# Fitting a nanobody to the helix and strand edge of a bacterial dehydratase

The surface covered by this nanobody lies near the N-terminus of its target, a putative bacterial pterin-4-alpha-carbinolamine dehydratase. There a helix leads through a short loop into a β-strand, which ends in an acidic turn.

Target sequence: MKPSTKLSPSEITERLKTLPGWRLEDGAIVREYQTDGWPTTLMLVNAIGFLAEAADHHPDLAVSWGKVGVKLWTHSAGGLTASDVELAQLIEQTALWRPQPGKSALRGTTKKFVG

Starting nanobody (VHH): QVQLQESGGGLVAAGGSLRLSCAASGNVDSIRTVGWYRQAPGKERELVASISSSGSTNYADSVKGRFTISRDNAKNTVYLAMASLKPEDTAVYYCAASDVYLGPRDARNPELYAYWGQGTQVTVSS

The two are predicted to dock like this:
């Protein structure tokens, strides 16, 4: 499928199976991440910004204390495309990544951090 | 896959109550949204209420305050408690399930639901 092609309802449901925290809202996919405060919020915004710029595909962000809302859709397609879902997967992997307990040399944060 | 079975329909007098059940089996952990639809003779199928696996609910304006959707995760069952029933509520009621979380507007699009039950008749006599 070309990146600019609008996804059908069945394609949307299939691709979003791997994104359990994301929802469909008026032709866009949205996710609200909770954080443990303003510094974590800004760190997450910058991480998302890095991914978006590297991908040359940019979400709408809503930023407030302890929250980052992410909205993805493709204006030129008038709806959701494969590019939206792929970037959402990268954001989810990055935002929720943690070292595996008991198997990683990294201890991981004890803070609430991102959820 | 997912199989849905409705029960609890029947004949009831106006002002009465019924509780519909939608039991899910199969790959039930994939379900993110369950909706109750209804179809009256000669009309299009319409969303009555929906509930997400996170507990968020949505209701059609025509049933707000009278119907309550709820979920029992241990039984993989979604309920529609219908009170103050009116003759206009007479329809076949269908349970539908989607693998994605659906916002209020998208919950009204039947194409976004992959799984459907066979329906249960509710008849409200005047």

The target's helix presents Pro9, Ile12, Thr13, Leu16 and Lys17. Its loop runs from Pro20 to Trp22, its strand comprises Arg23, Leu24 and Glu25, and its turn contains Asp26 and Gly27. The starting nanobody meets this surface through CDR3, its third antigen-binding loop. Numbering is sequential along each chain and follows no antibody scheme.

Each round makes replacements in the working design, the best nanobody so far, and is judged against it. All structures and effects described here are computed predictions, untested by experiment.

## The CDR3 contacts with Pro9 and the strand

Round 1 makes the replacements E111D/L112E. The binder's Glu111 rests against target Pro9, and its Leu112 against both Pro9 and Leu24. Predicted affinity decreases sharply, and the variant cannot be placed reliably on the target. A charge between two nonpolar side chains is a plausible cause, although the shortening at position 111 may contribute.

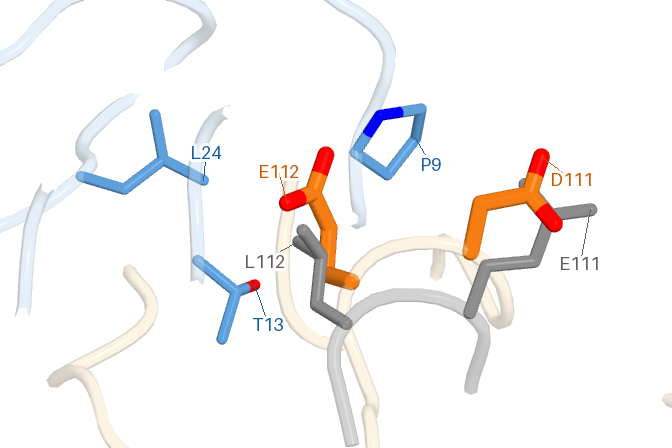
Binder replacements L112E and E111D near target Pro9, Thr13 and Leu24, with old side chains in gray, new ones in orange and target residues in blue. The close-ups each come from a single predicted structure, whose polar contacts are dashed; only those that persist from model to model count as bonds in the text.

Round 2 applies Y101D/L102V/D106Y to the starting design. Binder Tyr101 lies against target Arg23 and forms a backbone-to-backbone hydrogen bond with Leu24. Binder Leu102 and Asp106 both touch that leucine, and Asp106 also hydrogen-bonds to the backbone of target Asp26. The result is a large decrease in predicted affinity, with no dependable model of the complex. Several contacts are altered together, so no single replacement can be blamed.

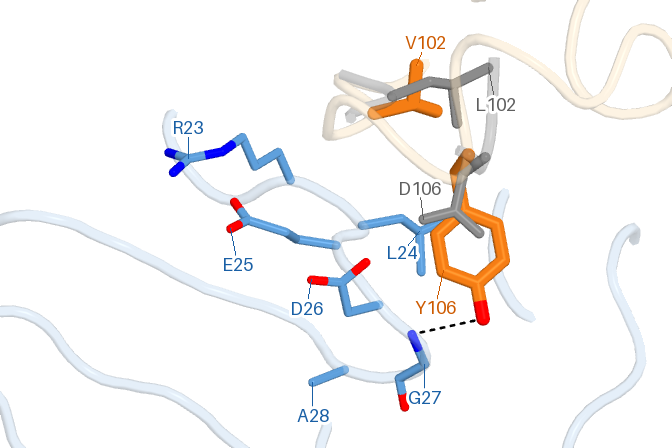
D106Y and L102V beside the target segment from Arg23 to Ala28.

Round 3 tests D106F alone. Besides touching target Leu24 and bonding to the backbone of Asp26, binder Asp106 sits near Asp26's own negative charge. Predicted affinity decreases, and the binding geometry becomes uncertain. Phenylalanine removes the repulsion, but its side chain cannot make the hydrogen bond, which may matter more. The starting sequence remains the working design.

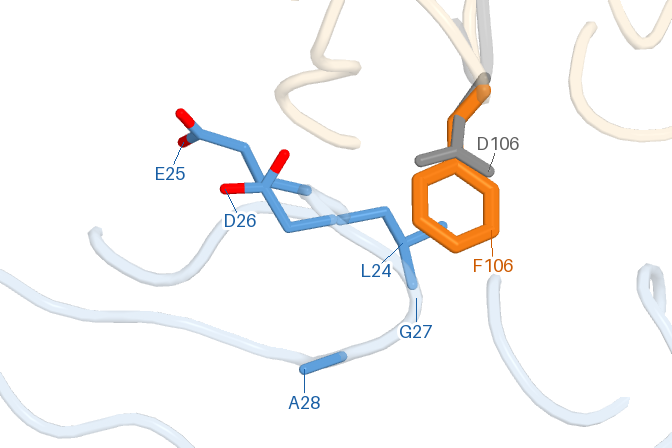
D106F beside target Leu24, Glu25, Asp26 and Gly27.

## The helix face and the acidic turn

Round 4 introduces D99E/V100I. Binder Asp99 forms a salt bridge with target Lys17, while binder Val100 sits on the helix at Thr13 and Leu16. Predicted affinity increases, and both replacements enter the working design. Glu99 keeps the salt bridge, and Ile100 retains the helix contacts while also reaching target Leu24. The extra carbon of isoleucine probably fills space between helix and strand, though its effect cannot be separated from that of Glu99.

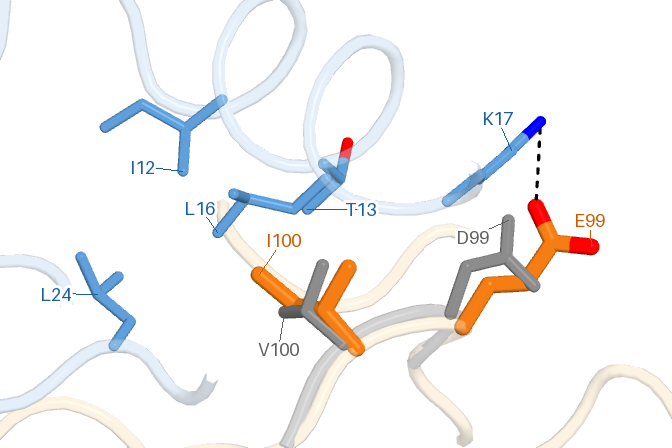
V100I and D99E with target Thr13, Leu16, Lys17 and Leu24.

In round 5, D106E lengthens the binder's aspartate, which in this design touches target Leu24 and hydrogen-bonds to the backbone of Glu25 and Asp26. This brings an increase in predicted affinity, and Glu106 is carried forward. It lies along target Leu24, Glu25 and Asp26 and bonds to the backbone of Asp26 and Gly27, while binder Arg105 loses its contact with Asp26. The like charges remain close, but the longer side chain appears to fit its carboxylate better to the turn's backbone.

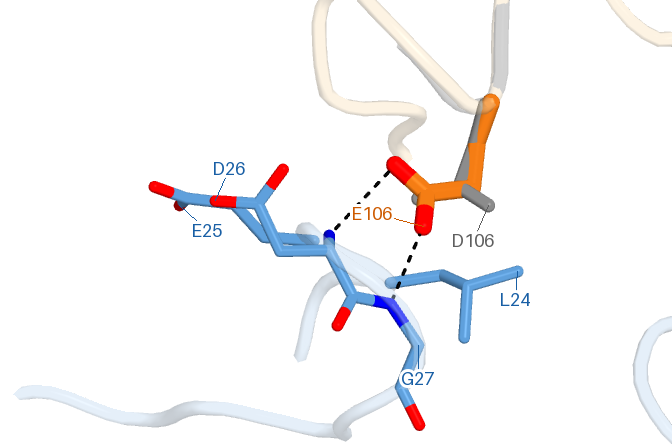
D106E against the target segment from Leu24 to Gly27.

## The strand edge and its nonpolar flank

Round 6 combines R32G/Y101F/L112R. Arg32, in the binder's CDR1, only grazes target Pro20. Binder Tyr101 contacts target Arg23 and Leu24, and binder Leu112 covers Pro9 and Leu24. Predicted affinity decreases greatly, and no convincing complex emerges. Arginine seems poorly suited to the nonpolar site of Leu112, but the other replacements are not ruled out.

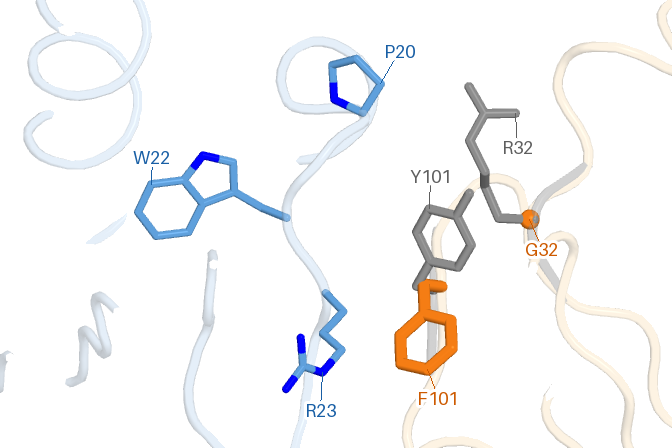
Y101F and R32G, laid onto the earlier design's pose, near target Pro20, Trp22 and Arg23.

Round 7, R32E/Y101N/L112S, changes the same binder residues, with their contacts to target Pro20, the strand and Pro9. Again there is a large decrease in predicted affinity and no reliable geometry. The smaller polar side chains at 101 and 112 may give up needed packing, and the charge reversal at 32 is a further unknown.

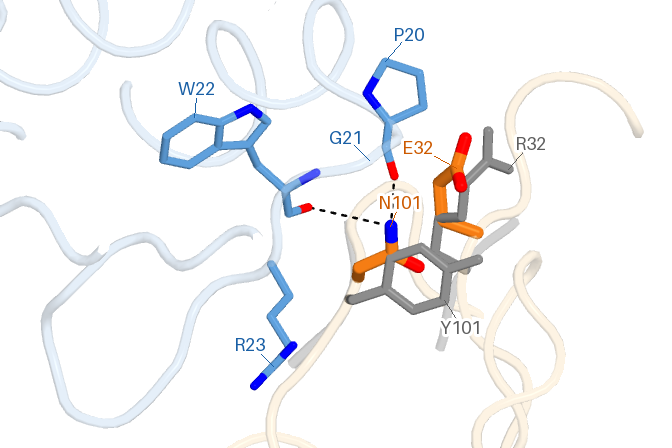
Y101N and R32E beside the target segment from Pro20 to Arg23.

Round 8 makes Y101W/E106V/L112V, replacing the binder's tyrosine on target Arg23, its glutamate at the turn and its leucine on Pro9 and Leu24. Predicted affinity decreases steeply. Trp101 keeps the strand contacts and spreads onto target Gly21 and Trp22, while binder Arg32 and Arg105 settle against Pro20 and Asp26, respectively. However, Val106 makes no hydrogen bonds to the turn, Val112 has no lasting contact, and binder Leu102 and Glu111 come away from Leu24 and Pro9. The new contacts apparently cannot repay these losses.

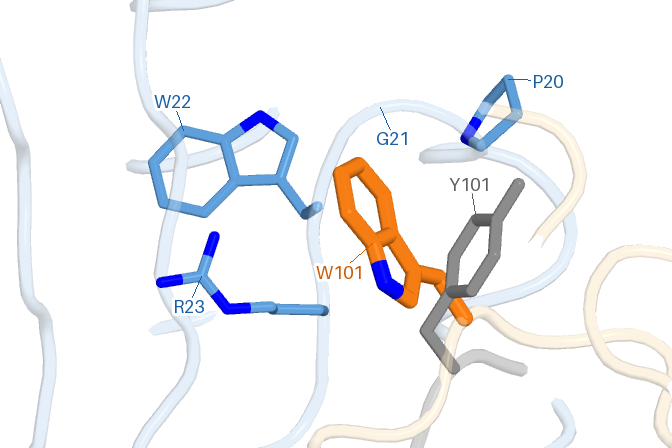
Y101W with target Pro20, Gly21, Trp22 and Arg23.

Round 9, Y101S/E106D, removes the binder's ring from target Arg23 and shortens the glutamate bonded to Asp26 and Gly27. A decrease in predicted affinity follows. Ser101 still touches Arg23 and keeps the backbone bond to Leu24, but Asp106 loses the bond to Gly27 and the packing against Glu25 and Asp26. This agrees with round 5, although serine may share responsibility.

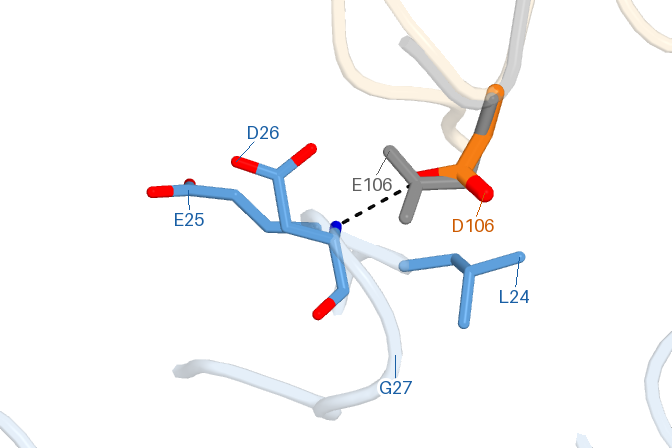
E106D at target Leu24, Glu25, Asp26 and Gly27.

Round 10 makes the single replacement I100D, where binder Ile100 meets target Thr13, Leu16 and Leu24. Predicted affinity decreases sharply, leaving no trustworthy arrangement of the two proteins. The likely cost is that of stripping water from a carboxylate in a largely nonpolar site. The working design is still that of round 5.

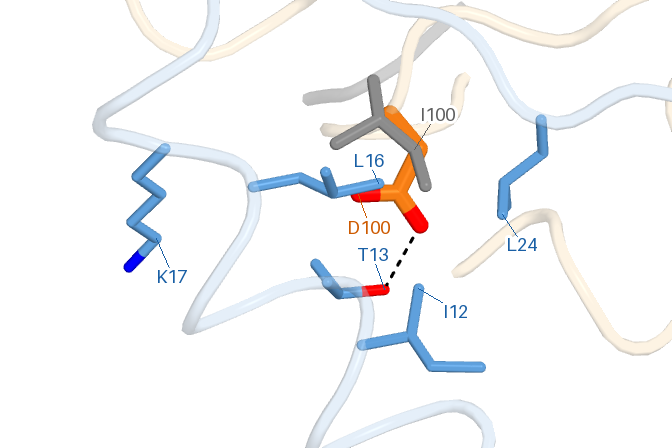
I100D among target Ile12, Thr13, Leu16, Lys17 and Leu24.

## The rim facing CDR2

Round 11 introduces S54R/S56R/Y101L. Neither serine, both in the binder's CDR2, contacts the target consistently, whereas Tyr101 lies on target Arg23 and bonds to Leu24. Predicted affinity increases, and all three replacements join the working design. Arg54 brushes target Pro20 and Gly21, and Arg56 forms a salt bridge with target Glu25 while approaching the positive Arg23. Leu101 preserves the tyrosine's contacts, so they evidently need no aromatic ring.

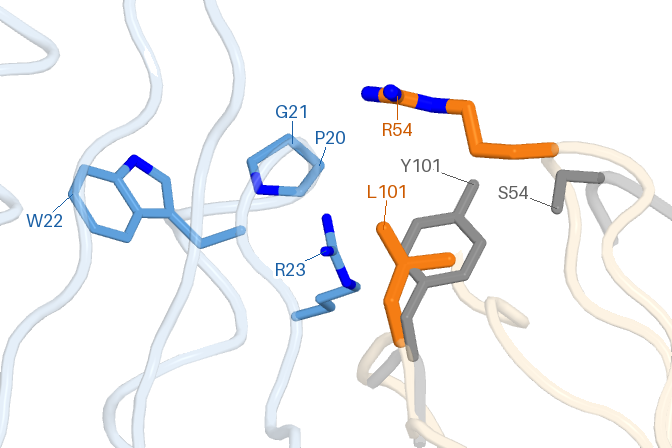
Y101L and S54R near target Pro20, Gly21, Trp22 and Arg23.

Round 12 reverses one of these with R56S, removing the binder's arginine near target Glu25 and Arg23. Predicted affinity is essentially unchanged, and the working design keeps Arg56. Ser56 makes no persistent contact, so the lost attraction to Glu25 may be balanced by relief from the repulsion of Arg23. The gain in round 11 therefore probably comes from Arg54, Leu101 or both.

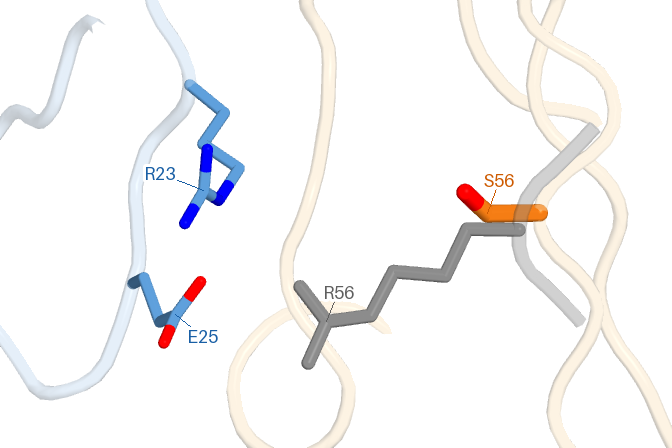
R56S with target Arg23 and Glu25.

## The surface around Leu24

Round 13 makes R32Q/G103D/L112M. Binder Arg32 skims target Pro20, Gly103 pairs its backbone with that of target Leu24, and Leu112 rests on Pro9 and Leu24. The decrease in predicted affinity is large, and the variant finds no well-defined position. Adding a side chain at 103 could disturb the backbone pairing, and methionine may fit less well than leucine, but neither effect is isolated.

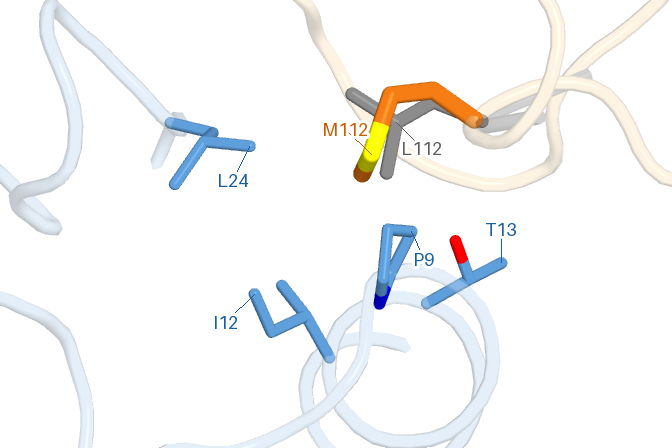
L112M beside target Pro9, Ile12, Thr13 and Leu24.

Round 14 tries R54L/E106R. Binder Arg54 lightly touches target Pro20 and Gly21, and binder Glu106 bonds to the backbone of Asp26 and Gly27. Predicted affinity decreases greatly, without a credible bound structure. Arginine might seem a natural partner for an acidic turn, but it cannot accept hydrogen bonds from backbone amides as glutamate can. That is a likely explanation, with a possible contribution from Leu54.

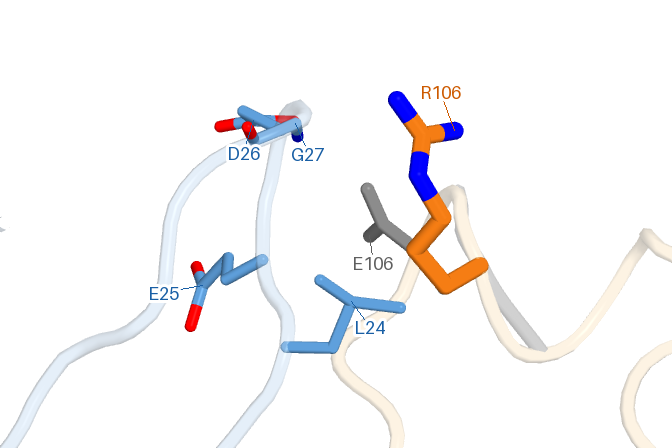
E106R, laid onto the earlier design's pose, beside the target segment from Leu24 to Gly27.

Round 15 makes I100L/P104I. Binder Ile100 contacts target Thr13, Leu16 and Leu24, while Pro104 just reaches target Glu25. Predicted affinity decreases by a wide margin, and the working design stands. Leu100 keeps the helix contacts but misses Leu24, and Ile104 finds no stable partner. Binder Glu99 and Glu111 no longer lie against Lys17 and Pro9, and binder Arg54 comes near the like charge of target Arg31. Altered branching at 100, loss of proline's rigidity, or both may shift the loop.

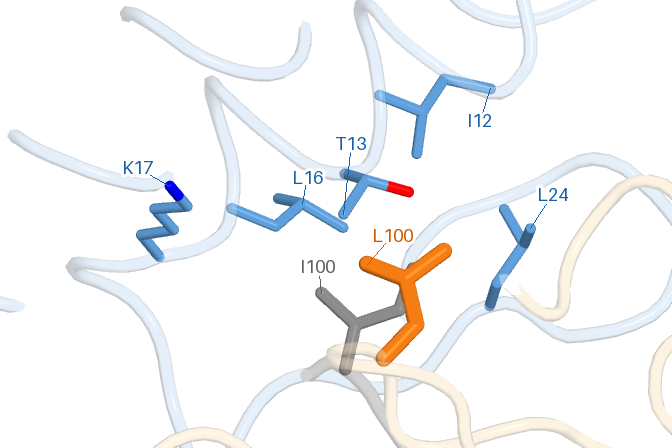
I100L with target Thr13, Leu16, Lys17 and Leu24.

## The interface as a whole

The best design overall is that of round 11, which carries S54R/S56R/D99E/V100I/Y101L/D106E. Its predicted affinity is far higher than that of the starting nanobody, and its interface is modelled with moderate confidence.

Final nanobody: QVQLQESGGGLVAAGGSLRLSCAASGNVDSIRTVGWYRQAPGKERELVASISSRGRTNYADSVKGRFTISRDNAKNTVYLAMASLKPEDTAVYYCAASEILLGPREARNPELYAYWGQGTQVTVSS

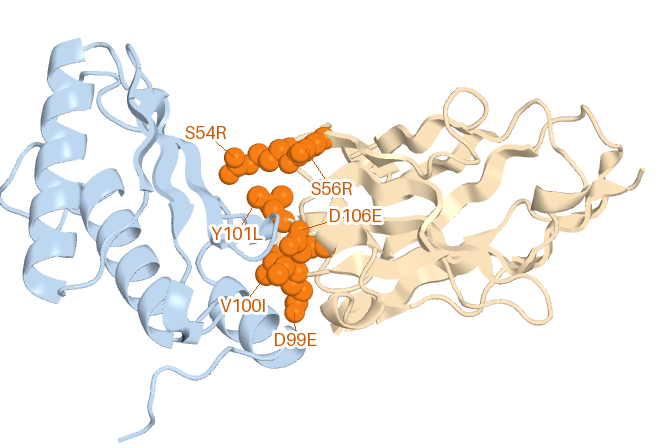
The final complex, with the target in pale blue, the binder in pale orange and side chains that differ from the start as orange spheres.

The predictions favor a binder whose CDR3 surrounds target Leu24. Binder positions 101 and 103 pair with its backbone, while Ile100, Leu102 and Leu112 supply nonpolar packing that extends to the helix. Acidic side chains flank this core: Glu99 pairs with target Lys17, Glu111 rests on Pro9, and Glu106 reaches the turn's backbone better than aspartate does. Leucine serves at 101, and position 56 accepts arginine or serine about equally.

The clearest things to avoid are a negative charge at binder position 100 and an aromatic ring in place of the carboxylate at 106. The predictions also favor keeping Leu102, Gly103, Pro104 and Leu112, although that evidence comes only from combined replacements.